Nanobody variants against a BolA family transcriptional regulator

The target, a BolA family transcriptional regulator: MTYAERMRHKLTEGLAPARLEIEDDSNRHHGHAGSHPSGETHFTVRVVSEKFRGLGRVARQRLVYGLLKDELTERVHALALETKAPGE

The starting nanobody: QLQLVESGGGLVQAGGSMRLSCAASRNIANYNVGWHRQAPGKQRELVAKIIVDLILYADSVKGRFTISRDNTKNTVYLQMNSLKVEDTAVYYCAAYSPDGKSEYWGQGTQVTVSS

Computed backbone of the complex, before any changes:
Amino acid sequence: MTYAERMRHKLTEGLAPARLEIEDDSNRHHGHAGSHPSGETHFTVRVVSEKFRGLGRVARQRLVYGLLKDELTERVHALALETKAPGE
Amino acid sequence: QLQLVESGGGLVQAGGSMRLSCAASRNIANYNVGWHRQAPGKQRELVAKIIVDLILYADSVKGRFTISRDNTKNTVYLQMNSLKVEDTAVYYCAAYSPDGKSEYWGQGTQVTVSS
């Protein structure tokens, strides 16, 4: 299971999102130091979930990062996050 | 531009302790920060990371290493206790912009743990 698939599974279960987009951005960070041959180190995640309703930006980040602790420890260096409640 | 400079590395006996510092050239209080390491012939791996208020450690260092930051000094620290030969590596400081789109790395500091 790829890291993208792992993250999709965990975000789907944890946030029941109305929309979820996960984009592997690792190729734009390709360099000699820090590169991983299989990529999957940098992602953009766009998620729409009612669970974000009433939460500020930092609280939304905490919710996402908490769900993805394993991936952030094992391979994923950085996430560019867009977190919205429906209608925002 | 953000510059990161690591210091505090060197030679230490197994079982010993060492503290690494990473000085940033400007304010990084809202950046996600971390330490990675690379042993000869191996891929760079995460050691510890602070993301907002979440602190993550690689399993191999849990209970022995502590990451911290002092935002008044724009400095990130790694306290390494109970060092093992397997901890020998070049240690790199990293900082990630709040939007997740930029990352910055230091040049690294060598840590060598002798038996």
């Amino acid at each position: 299971m790829t890291y993208a698939e792992r993250m999709r599974h965990k975000l789907t279960e944890g946030l029941a999102p109305a929309r979820l987009e996960i984009e592997d951005d690792s190729n734009r960070h390709h360099g000699h130091a820090g590169s991983h041959p299989s990529g999957e180190t940098h992602f953009t995640v766009r998620v729409v979930s009612e669970k974000f309703r009433g939460l500020g930006r930092v609280a939304r980040q905490r919710l996402v990062y908490g769900l993805l602790k394993d991936e952030l420890t094992e391979r994923v260096h950085a996430l560019a996050l867009e977190t919205k409640a429906p209608g925002e | 531009q953000l510059q990161l400079v690591e210091s505090g590395g060197g030679l230490v006996q197994a079982g010993g302790s060492m503290r690494l510092s990473c000085a940033a050239s400007r304010n990084i209080a809202n950046y996600n920060v971390g330490w990675h390491r690379q042993a000869p012939g191996k891929q760079r791996e995460l050691v510890a990371k602070i993301i907002v208020d979440l602190i993550l450690y690689a399993d191999s260092v849990k209970g022995r290493f502590t990451i911290s930051r002092d935002n008044t000094k724009n400095t990130v620290y790694l306290q390494m206790n109970s060092l093992k030969v397997e901890d020998t590596a070049v240690y790199y400081c990293a900082a990630y912009s709040p939007d997740g789109k930029s990352e910055y790395w230091g040049q690294g500091t060598q840590v060598t743990v002798s038996s």

The site spans a target helix bearing Arg62, Tyr65 and Lys69, nearby Leu72, and a loop and strand running from Val76 to Leu81. The binder's CDR2 loop faces the helix, while CDR3 lies along the strand and reaches target His42. Numbering is sequential along each chain, with no antibody scheme. Nothing here is measured in a lab: structures and outcomes alike are computed. Each round mutates the running best, initially the starting nanobody, and only improvements carry forward.

Will the target be bound less tightly with glutamate in place of Asp99? No, about as tightly, by prediction. Both acids only graze target Leu79, Ala80 and Leu81, so the extra length seems to add nothing. Aspartate stays.

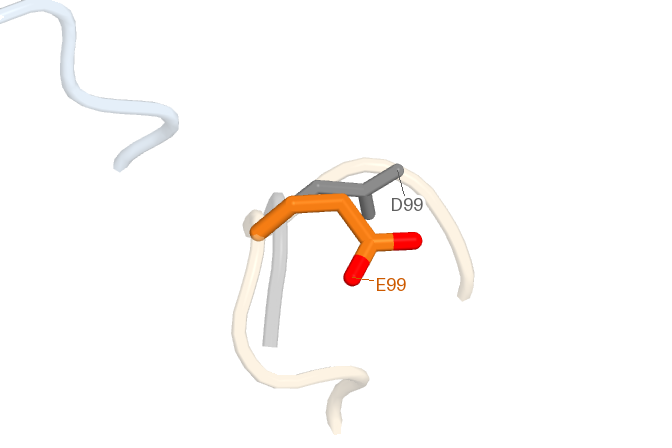
Glutamate (new, orange) in place of Asp99 (old, gray), with no target residue (blue in close-ups) near enough to draw. Each close-up shows one of several predicted models, with close polar atoms joined by dashes; the text follows the consensus of the predictions, so the two can differ.

Does leucine in place of Glu103 make a weaker binder? Yes, it is predicted to be weaker. Glutamate rests against target His42 and hydrogen-bonds to it. Leucine cannot make that bond and hardly reaches the ring, which probably explains the loss.

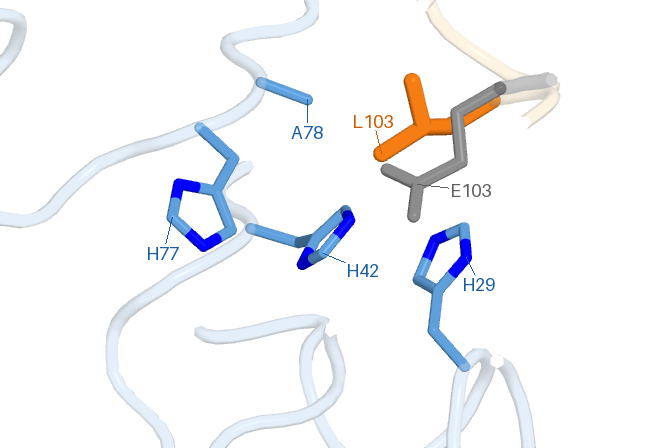
Leucine in place of Glu103, with target His29, His42, His77 and Ala78.

Is the variant with asparagine in place of Ile51 a poorer binder than the running best? Yes, far poorer in prediction. Isoleucine sits against target Tyr65 and Leu72, a greasy patch that probably suits a polar amide badly. The variant cannot be placed reliably on the target.

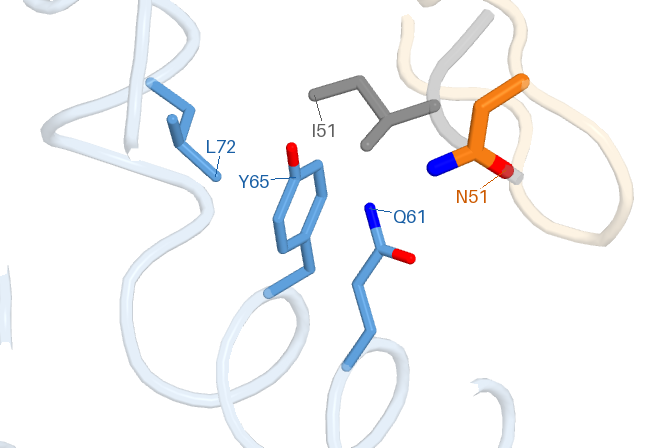
Asparagine in place of Ile51, with target Gln61, Tyr65 and Leu72.

Would tyrosine in place of Ile51, leucine in place of Ala58 and threonine in place of Pro98 leave binding unaffected? No, predicted binding drops. Ala58 and Pro98 only brush target Thr73 and Gln61, respectively. Tyrosine may crowd isoleucine's spot beside target Tyr65 and Leu72, but the new arrangement is uncertain and no single mutation can be blamed.

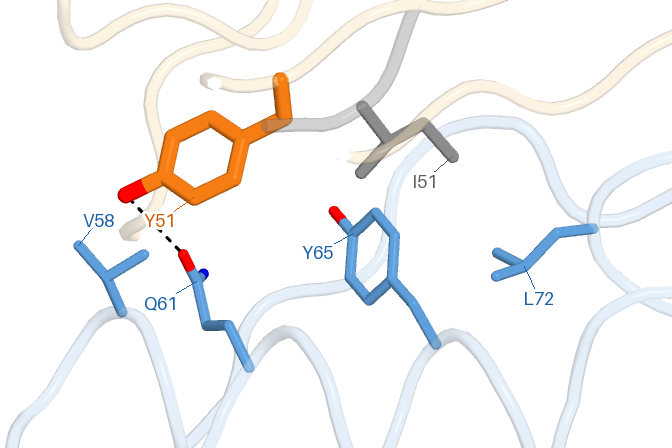
Tyrosine in place of Ile51, with target Val58, Gln61, Tyr65 and Leu72.

Is lysine in place of Leu56 expected to enhance or reduce affinity? It is expected to reduce it greatly. Leucine lies against target Lys69 and Leu72. Lysine could weaken that nonpolar contact and bring like charges together, though no dependable structure shows this.

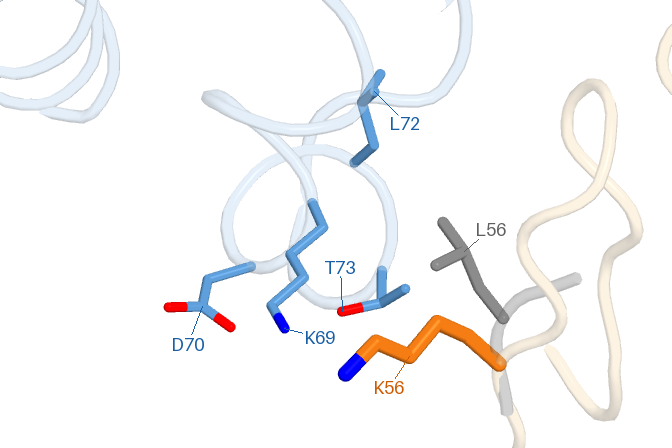
Lysine in place of Leu56, with target Lys69, Asp70, Leu72 and Thr73.

Will the target be bound less tightly with glutamate in place of Asp53? Yes, less tightly, as modelled. Either acid touches target Arg62 and forms a salt bridge with it, but binder Lys49 loses its hydrogen bond to the backbone of target Leu72. The longer side chain may nudge CDR2 out of position.

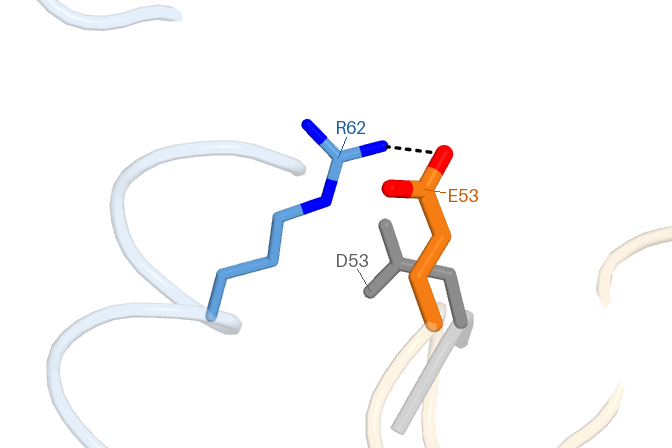
Glutamate in place of Asp53, with target Arg62.

Do tryptophan in place of Lys49, threonine in place of Val52 and glutamine in place of Tyr96 make a weaker binder? Yes, much weaker in prediction. Beforehand, Lys49 hydrogen-bonds to the target backbone at Leu72, Val76 and His77, Val52 meets target Tyr65, and Tyr96 meets target His77 and Ala78. The variant has no trustworthy placement, and the three effects cannot be separated.

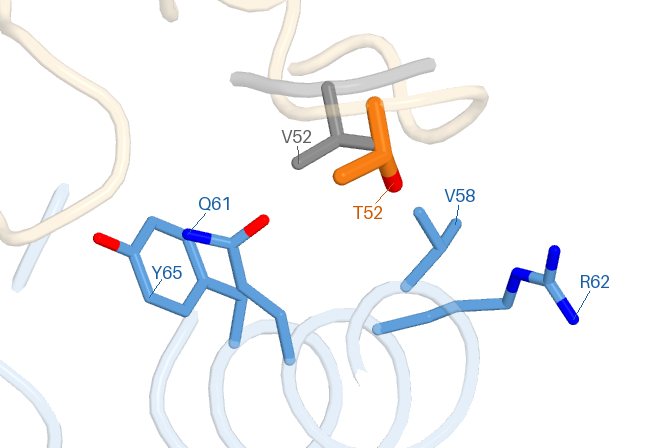
Threonine in place of Val52, with target Val58, Gln61, Arg62 and Tyr65.

Is the variant with isoleucine in place of Asn32, aspartate in place of Leu54 and tryptophan in place of Lys101 a poorer binder? Yes, it is computed to be far poorer. Asn32 skims target Tyr65, Leu54 leans on target Tyr65 and Lys69, and Lys101 touches target Ala80. Putting a charge into leucine's nonpolar contact could be costly, but any of the three may contribute, and the new contacts are unresolved.

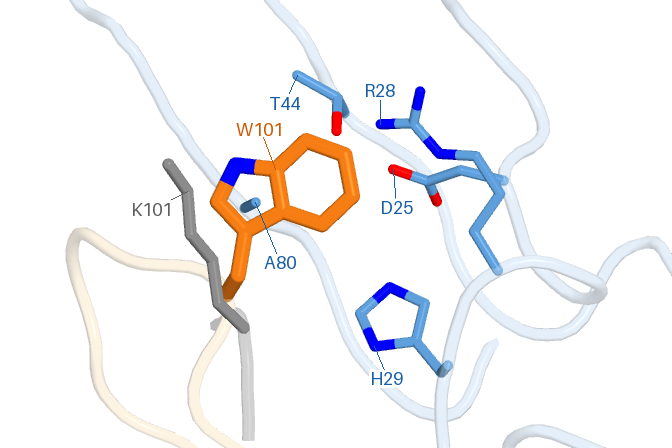
Tryptophan in place of Lys101, with target Asp25, Arg28, His29, Thr44 and Ala80.

Is it true that alanine in place of Gly100 leaves binding unaffected? No, predicted binding rises, and alanine is carried forward. Glycine grazes the target strand, while alanine makes no lasting contact, so it may act by reshaping CDR3. Binder Asp99 gains a salt bridge to target Arg57, Val52 reaches target Arg62, and Tyr96 shifts from target His77 to Leu79. Meanwhile, binder Lys49 loses its bond to target His77, and Glu103 its packing against target His42.

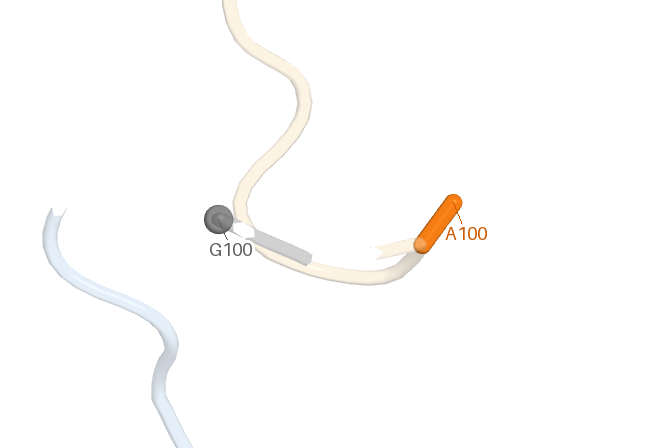
Alanine in place of Gly100, with the old binder laid onto the new pose and no target residue near enough to draw.

Is phenylalanine in place of Lys49 expected to enhance or reduce affinity? A reduction is expected. The ring and the binder's His36 both settle against target His77, but lysine's hydrogen bonds to the backbone of target Leu72 and Val76 disappear, as does binder Lys101's salt bridge to target Asp25. The packing apparently cannot repay those polar losses.

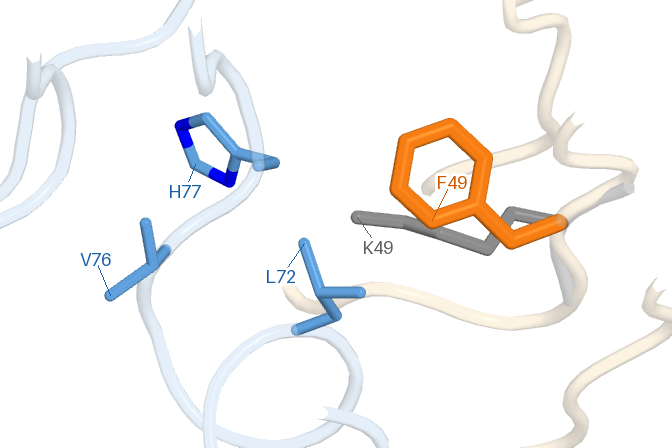
Phenylalanine in place of Lys49, with target Leu72, Val76 and His77.

Will the target be bound less tightly with phenylalanine in place of Lys49, threonine in place of Asp53 and leucine in place of Glu103? Yes, far less tightly, by prediction. The original residues bond to the target's backbone, its Arg62, and its His42 and His77, respectively. Removing them together plausibly unseats the binder, whose position becomes uncertain.

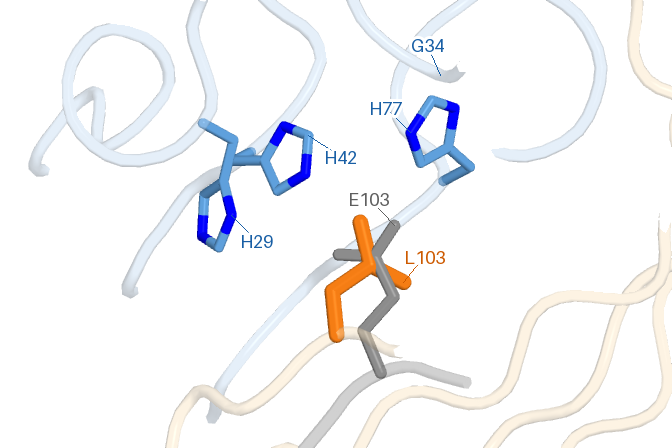
Leucine in place of Glu103, with target His29, Gly34, His42 and His77.

Does isoleucine in place of Tyr96 make a weaker binder? It is predicted to be stronger, in fact, and joins the running best. Tyrosine lies on target Ala78 and Leu79, whereas isoleucine lies on His77 and Ala78, and binder Ala100 now meets target Ala80. A closer fit along the strand may outweigh the loss of polar contacts from binder Asp99 and Lys101.

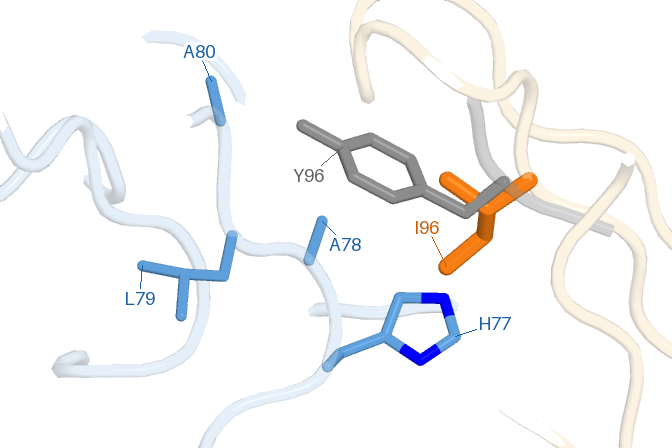
Isoleucine in place of Tyr96, with target His77, Ala78, Leu79 and Ala80.

Is the variant with tyrosine in place of Leu56 a poorer binder than the running best? Yes, far poorer as modelled. Tyrosine keeps leucine's contacts with target Lys69 and Leu72 and adds a hydrogen bond to the backbone of target Tyr65, while binder Leu54 reaches target Arg62. These contacts do not explain the drop.

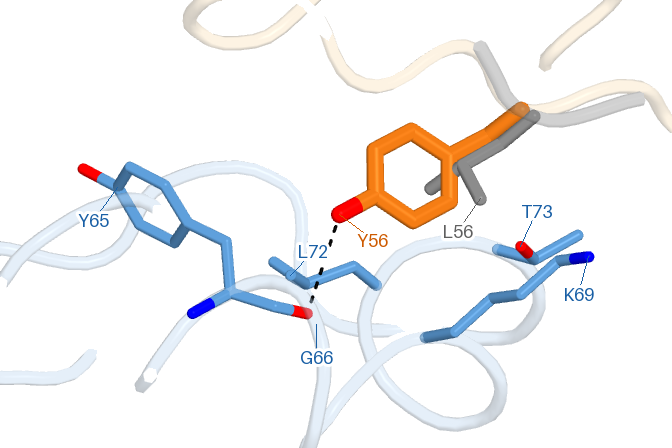
Tyrosine in place of Leu56, with target Tyr65, Gly66, Lys69, Leu72 and Thr73.

Would threonine in place of Ala100 leave binding unaffected? No, predicted binding falls sharply. Alanine's contact with target Ala80 goes, as does the packing of binder Leu54 on target Tyr65 and of Glu103 on target His77, although binder Asp99 and Lys101 regain their polar contacts. The branched side chain may fit poorly in this version of the binder.

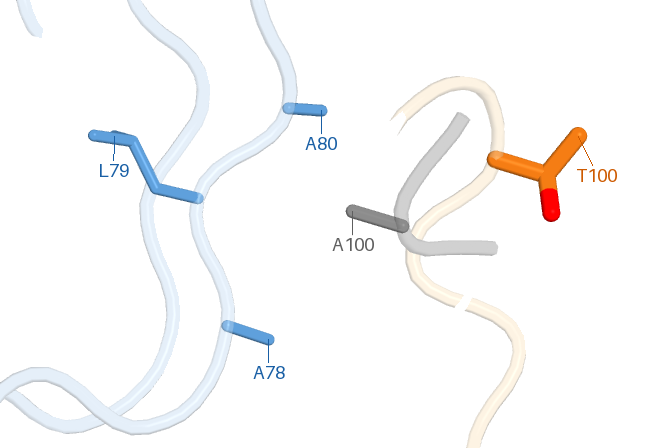
Threonine in place of Ala100, with target Ala78, Leu79 and Ala80.

Is aspartate in place of Val52 expected to enhance or reduce affinity? It is expected to reduce it. Valine nestles against target Gln61 and Tyr65, and aspartate trades that for a salt bridge with target Arg62. Since binder Asp53 already pairs with this arginine, a second acid probably offers little.

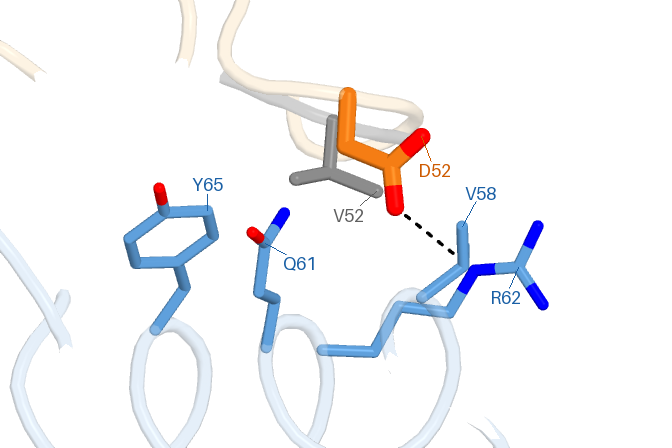
Aspartate in place of Val52, with target Val58, Gln61, Arg62 and Tyr65.

Will the target be bound less tightly with arginine in place of Leu56? Yes, much less tightly in prediction, and no reliable arrangement emerges. Repulsion from target Lys69 may contribute, but neutral tyrosine also fares badly, suggesting that the spot beside target Lys69 and Leu72 prefers leucine's size and nonpolar character.

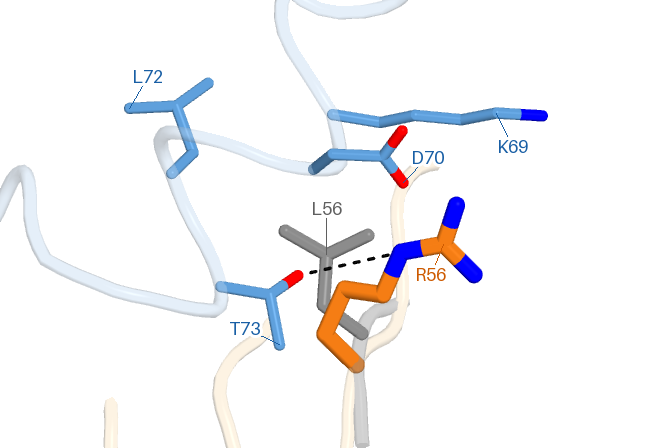
Arginine in place of Leu56, with target Lys69, Asp70, Leu72 and Thr73.

Do valine in place of Ile51, tyrosine in place of Ile96 and threonine in place of Ala100 make a weaker binder? No, it is predicted to be stronger, and all three are kept. Valine retains the contact with target Tyr65 but gives up Leu72. The restored tyrosine exchanges target His77 for Leu79, keeps Ala78 and hydrogen-bonds to the backbone of Ala80, while threonine makes no persistent contact. Binder Asn32 and Pro98 now engage target Tyr65, and Lys49 rests on target Leu72. No one mutation earns the credit, but threonine's effect seems to depend on its surroundings.

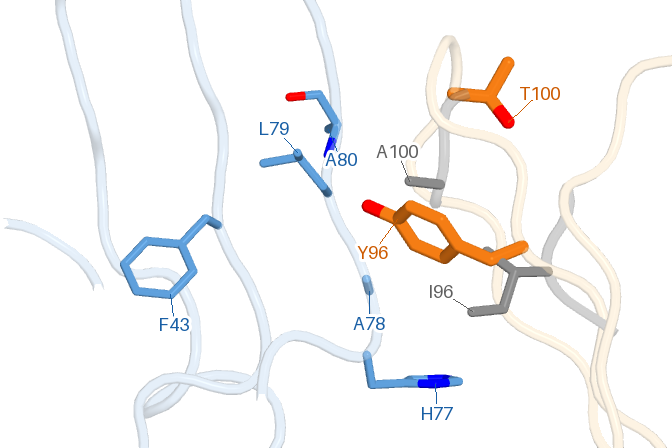
Tyrosine in place of Ile96 and threonine in place of Ala100, with target Phe43 and His77 through Ala80.

Is the variant with leucine in place of Ile55 a poorer binder? No, it is computed to be about equivalent, so isoleucine stays. Neither side chain holds a target contact, and binder Asp99 loses its packing against target Arg57 at no evident cost.

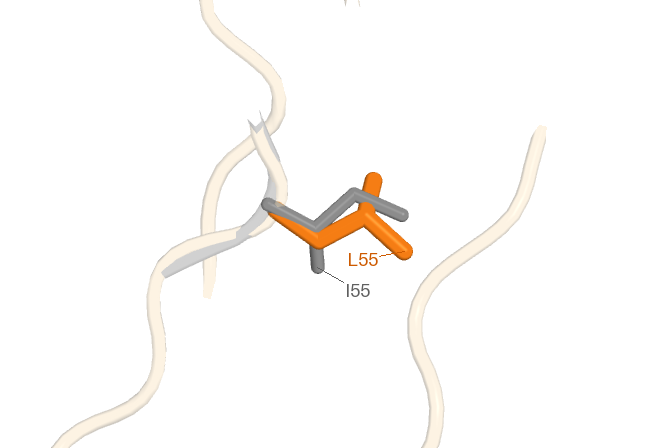
Leucine in place of Ile55, with no target residue near enough to draw.

The best design overall has valine in place of the starting Ile51 and threonine in place of Gly100, and is predicted to bind far better than the start: QLQLVESGGGLVQAGGSMRLSCAASRNIANYNVGWHRQAPGKQRELVAKIVVDLILYADSVKGRFTISRDNTKNTVYLQMNSLKVEDTAVYYCAAYSPDTKSEYWGQGTQVTVSS

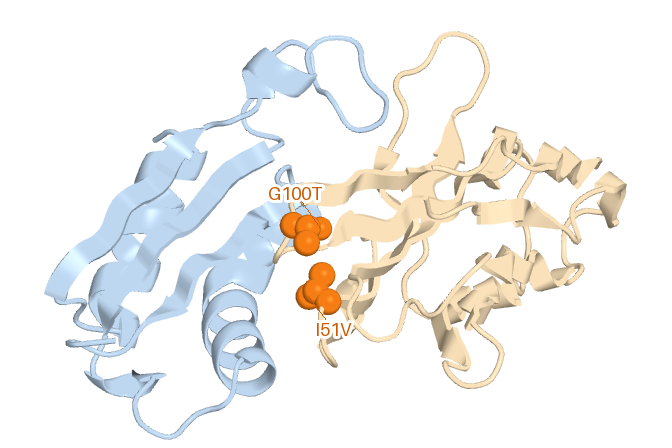
The final complex, with the target pale blue, the binder pale orange and side chains that differ from the start as orange spheres.

Against this target's helix, the predictions favor moderately sized nonpolar side chains in CDR2: valine or isoleucine at 51 and valine at 52 for target Tyr65, and leucine at 56 for target Lys69 and Leu72. Around them, they favor lysine at 49 to hydrogen-bond to the target backbone, the short acid aspartate at 53 for target Arg62, and glutamate at 103 for target His42 and His77.

Along the strand, they favor choosing binder positions 96 and 100 in context: isoleucine with alanine, or tyrosine with threonine when valine occupies 51. They disfavor asparagine at 51, an acid at 52, a positive or bulky residue at 56, and nonpolar replacements at 49 or 103. An added hydrogen bond or salt bridge does not by itself ensure better predicted binding.